# Side-chain preferences of a minibinder against a glycosyltransferase 2-like domain

A histidine in a loop of the target, preceded by an isoleucine and a phenylalanine, is the landmark of this site. The target is a glycosyltransferase 2-like domain-containing protein, and the binder is a 64-residue miniprotein that meets it mainly through its second and third helices. All structures and binding effects described here are computed, and none is measured.

Target sequence: MLVATLNYNQPQLTDNLVEQLKRDNNFGQHEIMVLDNGSTKKKAKYTTHFLPKNIFFGGGLNIVLRYFLETDHKFFVLFNNDLIFHGPRLIENMISEMGKNDLALYSPSIINAGVKQCVWQQMWNWGTRSVREVPFIDFMCPVFRRDLAGIIGQFPRELFLGWGPDLYAGIIADKHDLKVGVSDNITLLHLFSQTFRTGAIEIKESDFNQQADKNMHQYFYNSEYKDKFIEFYQKGREYSI

Starting binder: MTSEEIKNIFKEEFKKNGLPFTPSAEIAVNIIIEMLSKEDIKDEEKLLKKVKKFIKALIRFFRL

The two are predicted to dock like this:
Amino acid sequence: MLVATLNYNQPQLTDNLVEQLKRDNNFGQHEIMVLDNGSTKKKAKYTTHFLPKNIFFGGGLNIVLRYFLETDHKFFVLFNNDLIFHGPRLIENMISEMGKNDLALYSPSIINAGVKQCVWQQMWNWGTRSVREVPFIDFMCPVFRRDLAGIIGQFPRELFLGWGPDLYAGIIADKHDLKVGVSDNITLLHLFSQTFRTGAIEIKESDFNQQADKNMHQYFYNSEYKDKFIEFYQKGREYSI
Amino acid sequence: MTSEEIKNIFKEEFKKNGLPFTPSAEIAVNIIIEMLSKEDIKDEEKLLKKVKKFIKALIRFFRL
Repeated sequence: MLVATLNYNQPQLTDNLVEQLKRDNNFGQHEIMVLDNGSTKKKAKYTTHFLPKNIFFGGGLNIVLRYFLETDHKFFVLFNNDLIFHGPRLIENMISEMGKNDLALYSPSIINAGVKQCVWQQMWNWGTRSVREVPFIDFMCPVFRRDLAGIIGQFPRELFLGWGPDLYAGIIADKHDLKVGVSDNITLLHLFSQTFRTGAIEIKESDFNQQADKNMHQYFYNSEYKDKFIEFYQKGREYSI
Repeated sequence: MTSEEIKNIFKEEFKKNGLPFTPSAEIAVNIIIEMLSKEDIKDEEKLLKKVKKFIKALIRFFRL
């Protein structure tokens, strides 16, 4: 499996993530990719690949996807760098759940530290003790099967700021009759985004979010995916079991 | 409040809830403390409210 994470000016978060992964998983058969997204500060200790400038989440995602498709790995995962996990064999357990449920796209459920939960309610732990089939997942810890990754090939460049690739992947999976799931058996703790709160990016979070939202809506409303985008957006905001 | 005082609050809440303070818990707490220090919260009552919200999230998570 390819196990990837992105770093932009948060080397301690990135190194903490890699240390957790190496402590709790057997990496004899997995490849770690730590992509530095053009950091202007000290780079993470575990950095494996370097970009000359920040191309944001969607840009970094496409670099990881392109790299993955050049390997023979059957799956890739892209971890946010501020995730905490509990217990051993996270990676093997996620792959096992994907196999048992024939999933092309998978996420653990997420607990957000602090006051806000994820706006996509299917990402919450609903206590089902099962893997729930869902329209799409948020990209805090997406696990891609090679067939879906190959069909996607590249996420739309309009979505480079990082809002919309999650909906895009769900829509493409649906179009190809591929299943998407969230596990209530495996849950991660997401430490609410530190990039904007710590000043790692000089842009205000509200300004970034406005532009990312605008780019996402403009892309989908001018695409063949408009109706599915509206449907899936509503399903994520109003999800229930 | 100092970083060590905040860390001790987390440790005591884990103990009260019968949870070991694992390496994963320590990593999470260290990240939270660093984040809070960069927010430069001068009002100790406001700081403690934020710490309590993180405690609730961590306890919920580590009980799973």

Each mutant is compared with the parent sequence, meaning the best design up to that point.

## The H86 loop and the far end of helix 2

The first mutant combines K53G and F61L. Binder K53 has no stable target contact, whereas F61 rests against target I84, F85, H86, I111, T187, L188 and L189. Predicted affinity is lower. G53 just grazes target A113, L61 no longer reaches target F85, I111 or L189, and contacts along helix 2 shift. Leucine is probably too small for the space the ring fills, although the replacements are not tested separately.

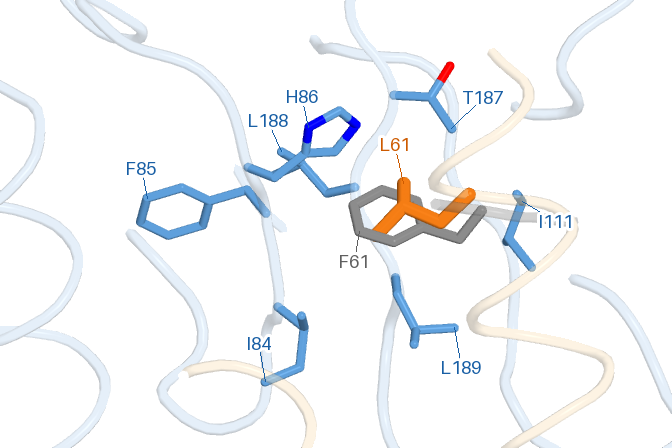
F61L beside target I84, F85, H86, I111 and T187 to L189, with the old side chain gray, the new one orange and target residues blue. Throughout, dashed lines are the polar contacts of just the one model drawn; the description keeps to bonds found in a majority of the models.

F54D and F61M replace the binder phenylalanine lying against target A113 and G114 and the one beside the H86 loop. This mutant scores far below the parent sequence. No reliable binding arrangement emerges, so there are no new contacts to interpret. Losing a ring at 61 or adding a charge at 54 could each contribute.

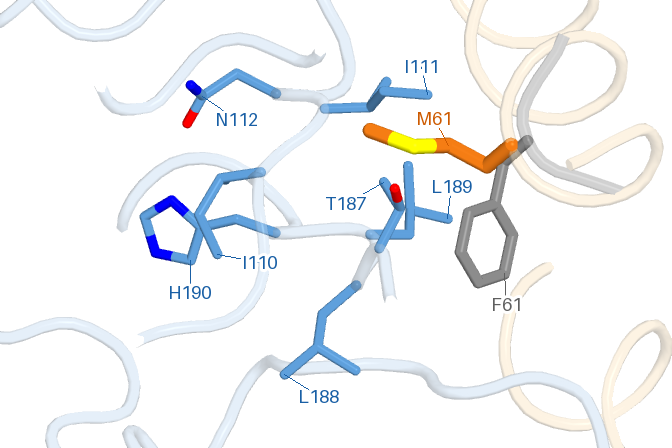
F61M laid onto the earlier design's pose, near target I111, N112 and T187 to H190.

In K38Y with F62L, the outgoing binder lysine touches target T198 and the phenylalanine touches target H86. The pair is expected to reduce affinity sharply. Both new side chains keep those partners, but binder S24 loses its hydrogen bond to the target F85 backbone, and I27 and I31 shift. Leucine may support the histidine less well than a flat ring does, though the contacts do not identify a cause.

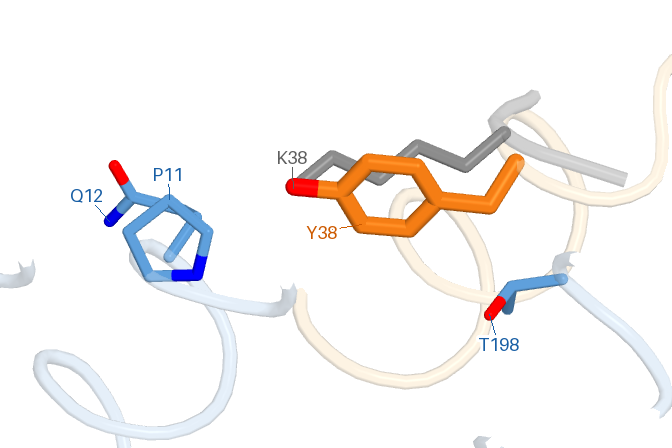
K38Y near target P11, Q12 and T198, with the old binder laid onto the new pose.

## Helix 2 along target L13 to R23

P23A and S24A alter the start of helix 2, where binder P23 brushes target R23 and binder S24 hydrogen-bonds to R23 and the F85 backbone. The change is predicted to be harmless, with no gain either. Both alanines make only light contact, and binder M35 picks up target F192. The serine's hydrogen bonds appear dispensable here, perhaps because water can satisfy the same groups. The parent sequence stays as it is.

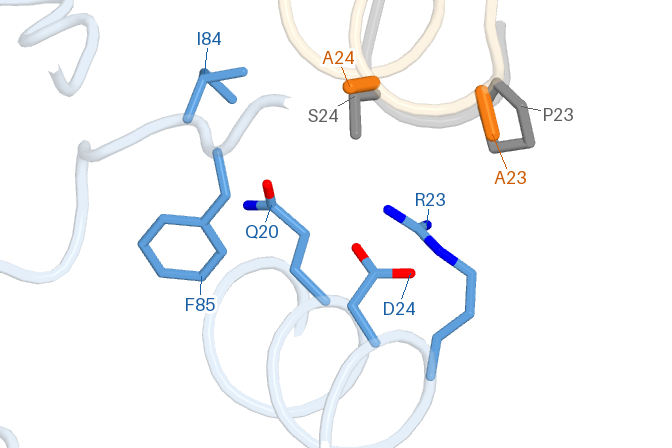
P23A and S24A beside target Q20, R23, D24, I84 and F85.

Another mutant pairs P23M, at the proline that skims target R23, with R60F, at an arginine lying against target I111. It scores level with the parent sequence and is not kept. Binder M23 extends over target E19, Q20 and R23, and F60 retains I111. Meanwhile, binder L58 loses target L189 and F61 loses I111, so gains on one helix may be offset on the other.

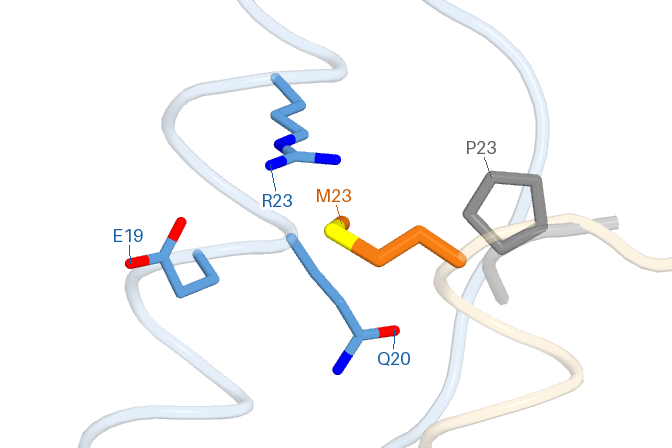
P23M beside target E19, Q20 and R23.

I31E and L64N make two hydrophobic binder positions polar: I31 sits against target L13, N16 and L191, and the terminal L64 against target T187. Predicted affinity is lower for this pair. E31 keeps its neighbors and hydrogen-bonds to N16, while N64 merely brushes target H86, and binder F61 loses T187. One hydrogen bond may not repay the cost of stripping water from a carboxylate between leucines, and the looser terminus could add to the loss.

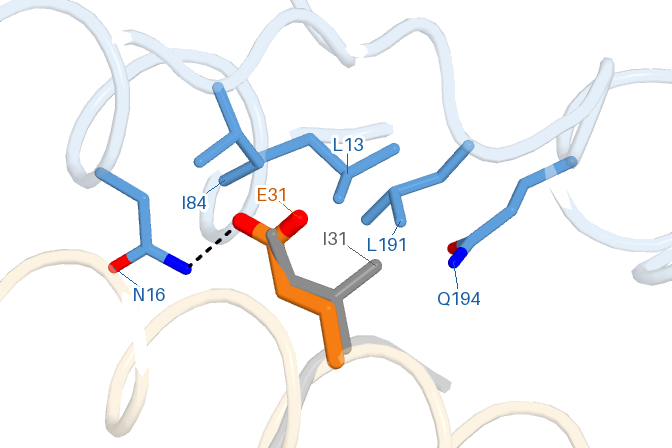
I31E among target L13, N16, I84, L191 and Q194.

## Helix 3 from target V115 to H86

K53R lengthens the binder lysine that lacks a steady partner, and F61Y adds a hydroxyl to the ring lying between the target's H86 loop and T187 strand. Predicted affinity is essentially unchanged, so neither is adopted. R53 reaches target V115. Y61 keeps the phenylalanine's neighbors except I84 and hydrogen-bonds to the T187 backbone, while binder E39 loses its salt bridge to target R197. Preserving the aromatic ring plausibly explains the tolerance.

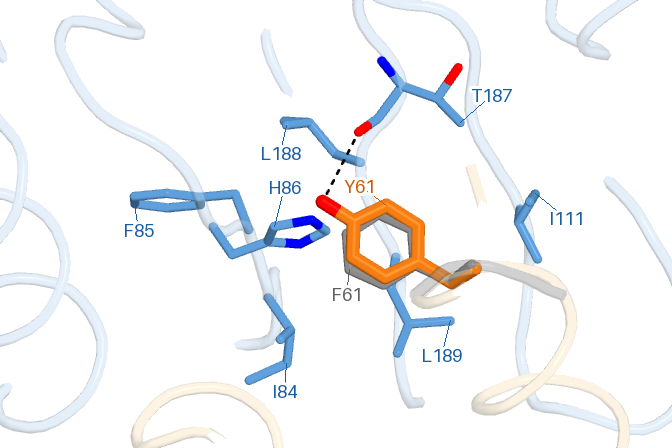
F61Y among target I84, F85, H86, I111 and T187 to L189.

The same unengaged lysine changes in K53H, accompanied by F62I at the binder ring that touches target H86. Together they are predicted to be very harmful. H53 reaches target V115, but I62 has little contact with H86, and binder S24 loses its hydrogen bonds. Arginine at 53 also reaches V115 in a mutant with no net penalty, which points suspicion toward position 62. Both aliphatic replacements there occur in mutants with large predicted losses, suggesting that the ring matters.

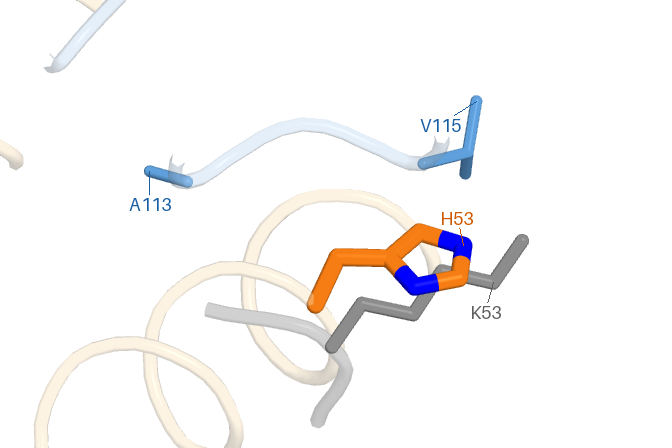
K53H beside target A113 and V115.

## Helix 2 around target I84

A28Y enlarges a binder alanine that sits against target I84, and E39Q neutralizes the glutamate paired with target R197. The mutant scores far below the parent sequence, and its placement on the target is too uncertain to describe. Crowding by the tyrosine is a reasonable guess, since the K53R and F61Y mutant loses the same salt bridge without an overall cost.

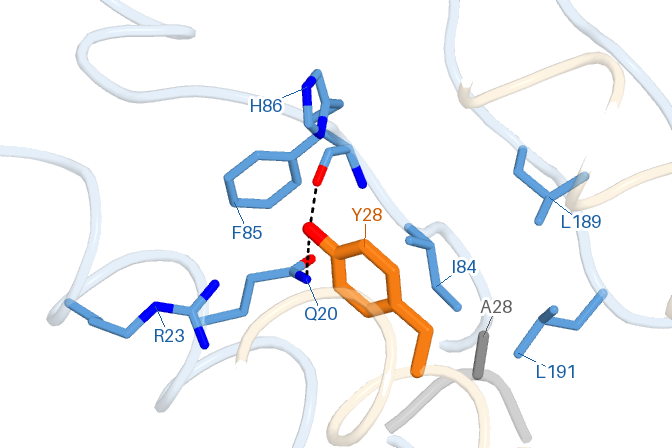
A28Y near target Q20, R23, I84, F85, H86, L189 and L191.

I27L changes the branching of a binder side chain that touches target N16 and Q20. It comes with K53G, again at the lysine with no lasting contact. This combination is expected to enhance affinity, and it becomes the parent sequence. L27 keeps N16 and Q20 and adds target I84, while G53 only skims A113. Leucine may fit the hydrophobic surface better and generally favors helices more than isoleucine, but the glycine could share the credit. Its presence here also makes F61L the likelier liability in the first mutant.

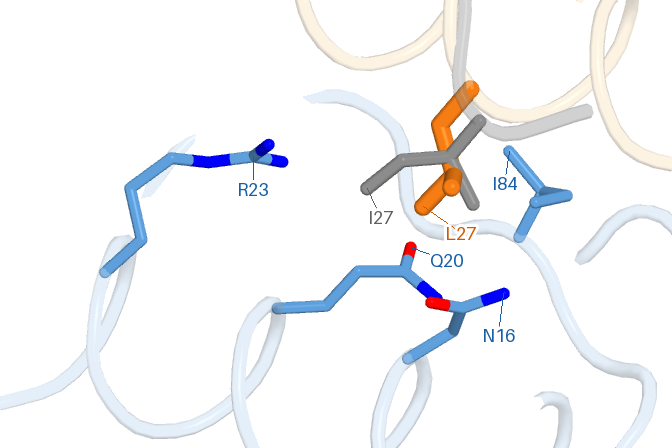
I27L beside target N16, Q20, R23 and I84.

## Helix 3 along target I111 to G114

R60L and F61S replace the binder arginine against target I111 and the neighboring ring that spans I111, the H86 loop and the T187 strand. Predicted affinity is much lower. The model gives no dependable complex. Because a mutant carrying the hydrophobic R60F holds level, the likelier problem is serine at 61, which would leave a broad nonpolar surface uncovered.

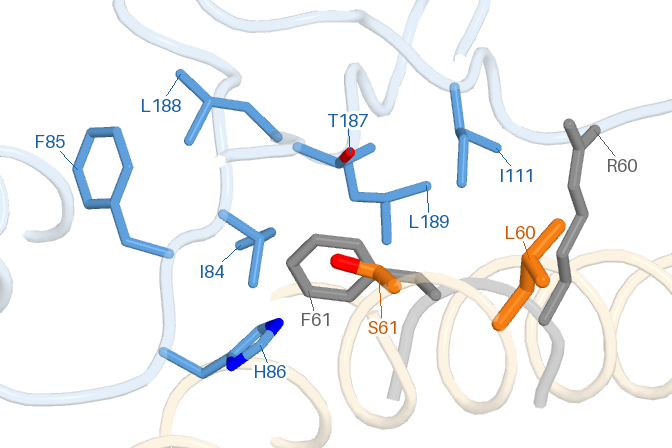
R60L and F61S with target I84, F85, H86, I111 and T187 to L189.

F54N and A57S introduce small polar side chains at binder positions that both touch target A113 in the current parent sequence. Predicted affinity is higher, and both replacements are carried forward. N54 and S57 each hydrogen-bond to the backbone of target G114, and S57 keeps the A113 contact. Glycine leaves its backbone accessible, so this loop seems to suit neutral hydrogen-bonding partners, although the share of each replacement is unknown. Aspartate at 54 would differ in being charged and unable to donate a side-chain hydrogen bond, but its earlier result is confounded by F61M.

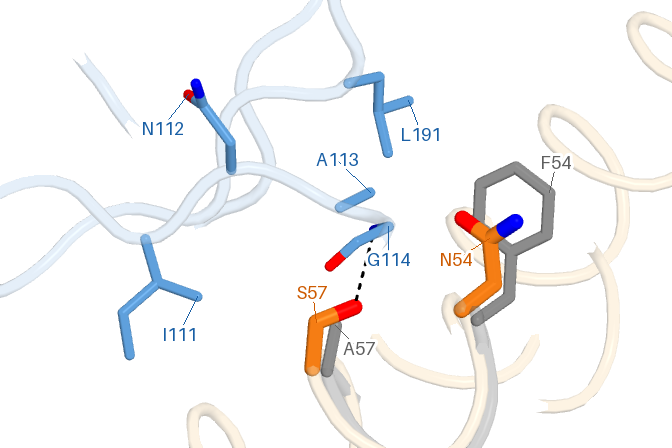
F54N and A57S beside target I111, N112, A113, G114 and L191.

## Both sides of the I84 to H86 loop

S24A removes the binder hydroxyl bonded to target R23 and F85, while F61L again replaces the ring between the loop and the T187 strand. The mutant is expected to reduce affinity greatly. A24 makes only glancing contacts. L61 gains a backbone hydrogen bond to target H86 but loses F85, I111 and L189, and binder L27 leaves target N16 and I84. Since S24A is tolerated alongside P23A in the starting design, the missing ring is the more probable cause.

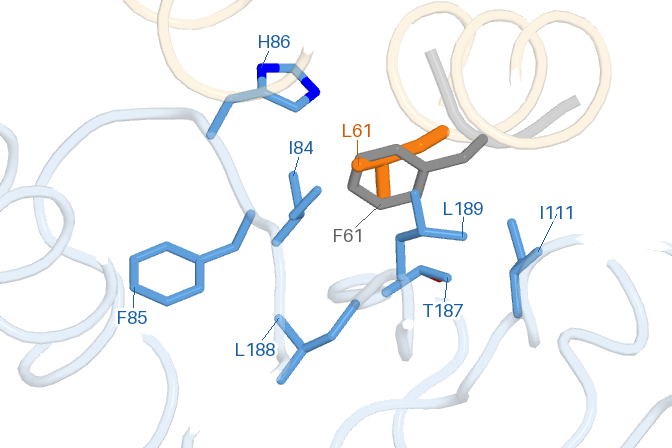
F61L among target I84, F85, H86, I111 and T187 to L189.

S24Y and L64Y place tyrosines at the binder serine bonded to target R23 and F85 and at the terminal leucine against target T187. The result scores below the parent sequence. Y24 spreads over target Q20, D24, F85, H86 and G87 and hydrogen-bonds to D24. Y64 touches target I111, N125 and T187 and forms a backbone hydrogen bond to H86. Binder F62 trades its packing against H86 for a backbone hydrogen bond, which may be a poor exchange; the added contacts alone do not explain the drop.

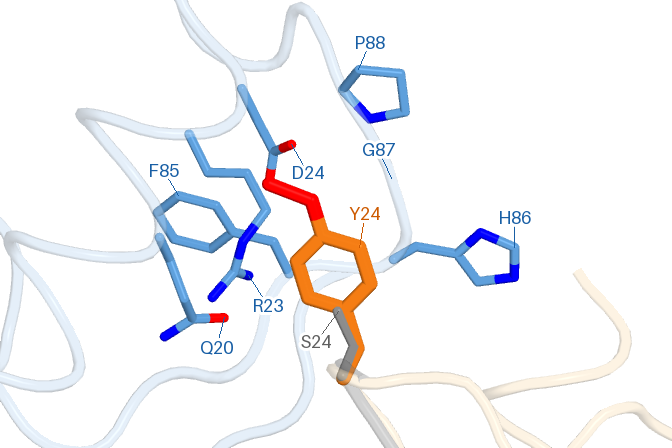
S24Y beside target Q20, R23, D24 and F85 to P88.

I31R and I32V alter adjacent binder isoleucines that touch target L191, with I31 also reaching target L13. They are predicted to be strongly harmful. R31 keeps both leucines, adds target I84 and hydrogen-bonds to the target D82 backbone, while V32 stays against L191. On helix 3, binder S57 loses its bond to target G114 and F61 loses I84. As with glutamate, a charge at 31 appears poorly suited to these nonpolar surroundings, though the smaller valine may contribute.

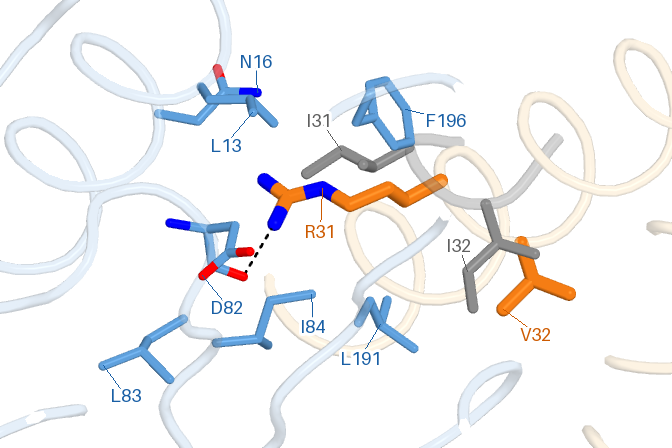
I31R and I32V near target L13, N16, D82, I84 and L191.

## The interface as a whole

The best design carries I27L, K53G, F54N and A57S. It scores far above the starting binder, and its interface is modelled with confidence.

Final binder: MTSEEIKNIFKEEFKKNGLPFTPSAELAVNIIIEMLSKEDIKDEEKLLKKVKGNIKSLIRFFRL

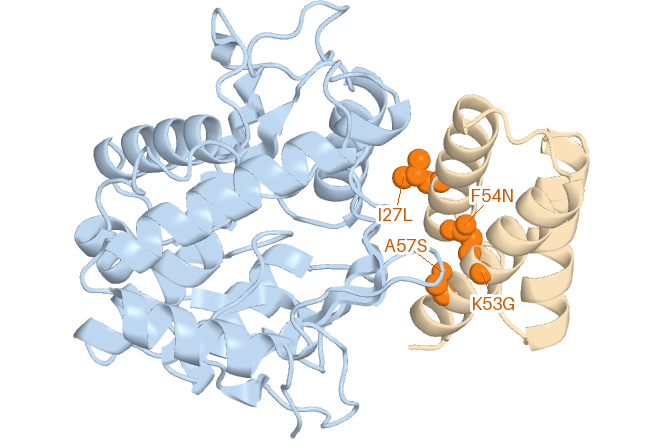
The final complex, with the target pale blue, the binder pale orange and side chains that differ from the start as orange spheres.

The predictions favor a hydrophobic center with neutral hydrogen bonding alongside it. Binder position 61 calls for an aromatic ring, phenylalanine or tyrosine, between the target's H86 loop and T187 to L189 strand, and position 62 for phenylalanine against H86. On helix 2, the favored set is leucine at 27 and alanine at 28 against target I84, with isoleucines at 31 and 32 against L191. Asparagine at 54 and serine at 57 suit the target G114 backbone. Binder positions 23 and 60 appear more permissive, and 53 can do without a side chain.

The predictions discourage nonaromatic residues at 61 or 62, charge at 31, bulk at 28 and the paired tyrosines at 24 and 64. Because every mutant carries two replacements, these preferences for individual positions remain inferences.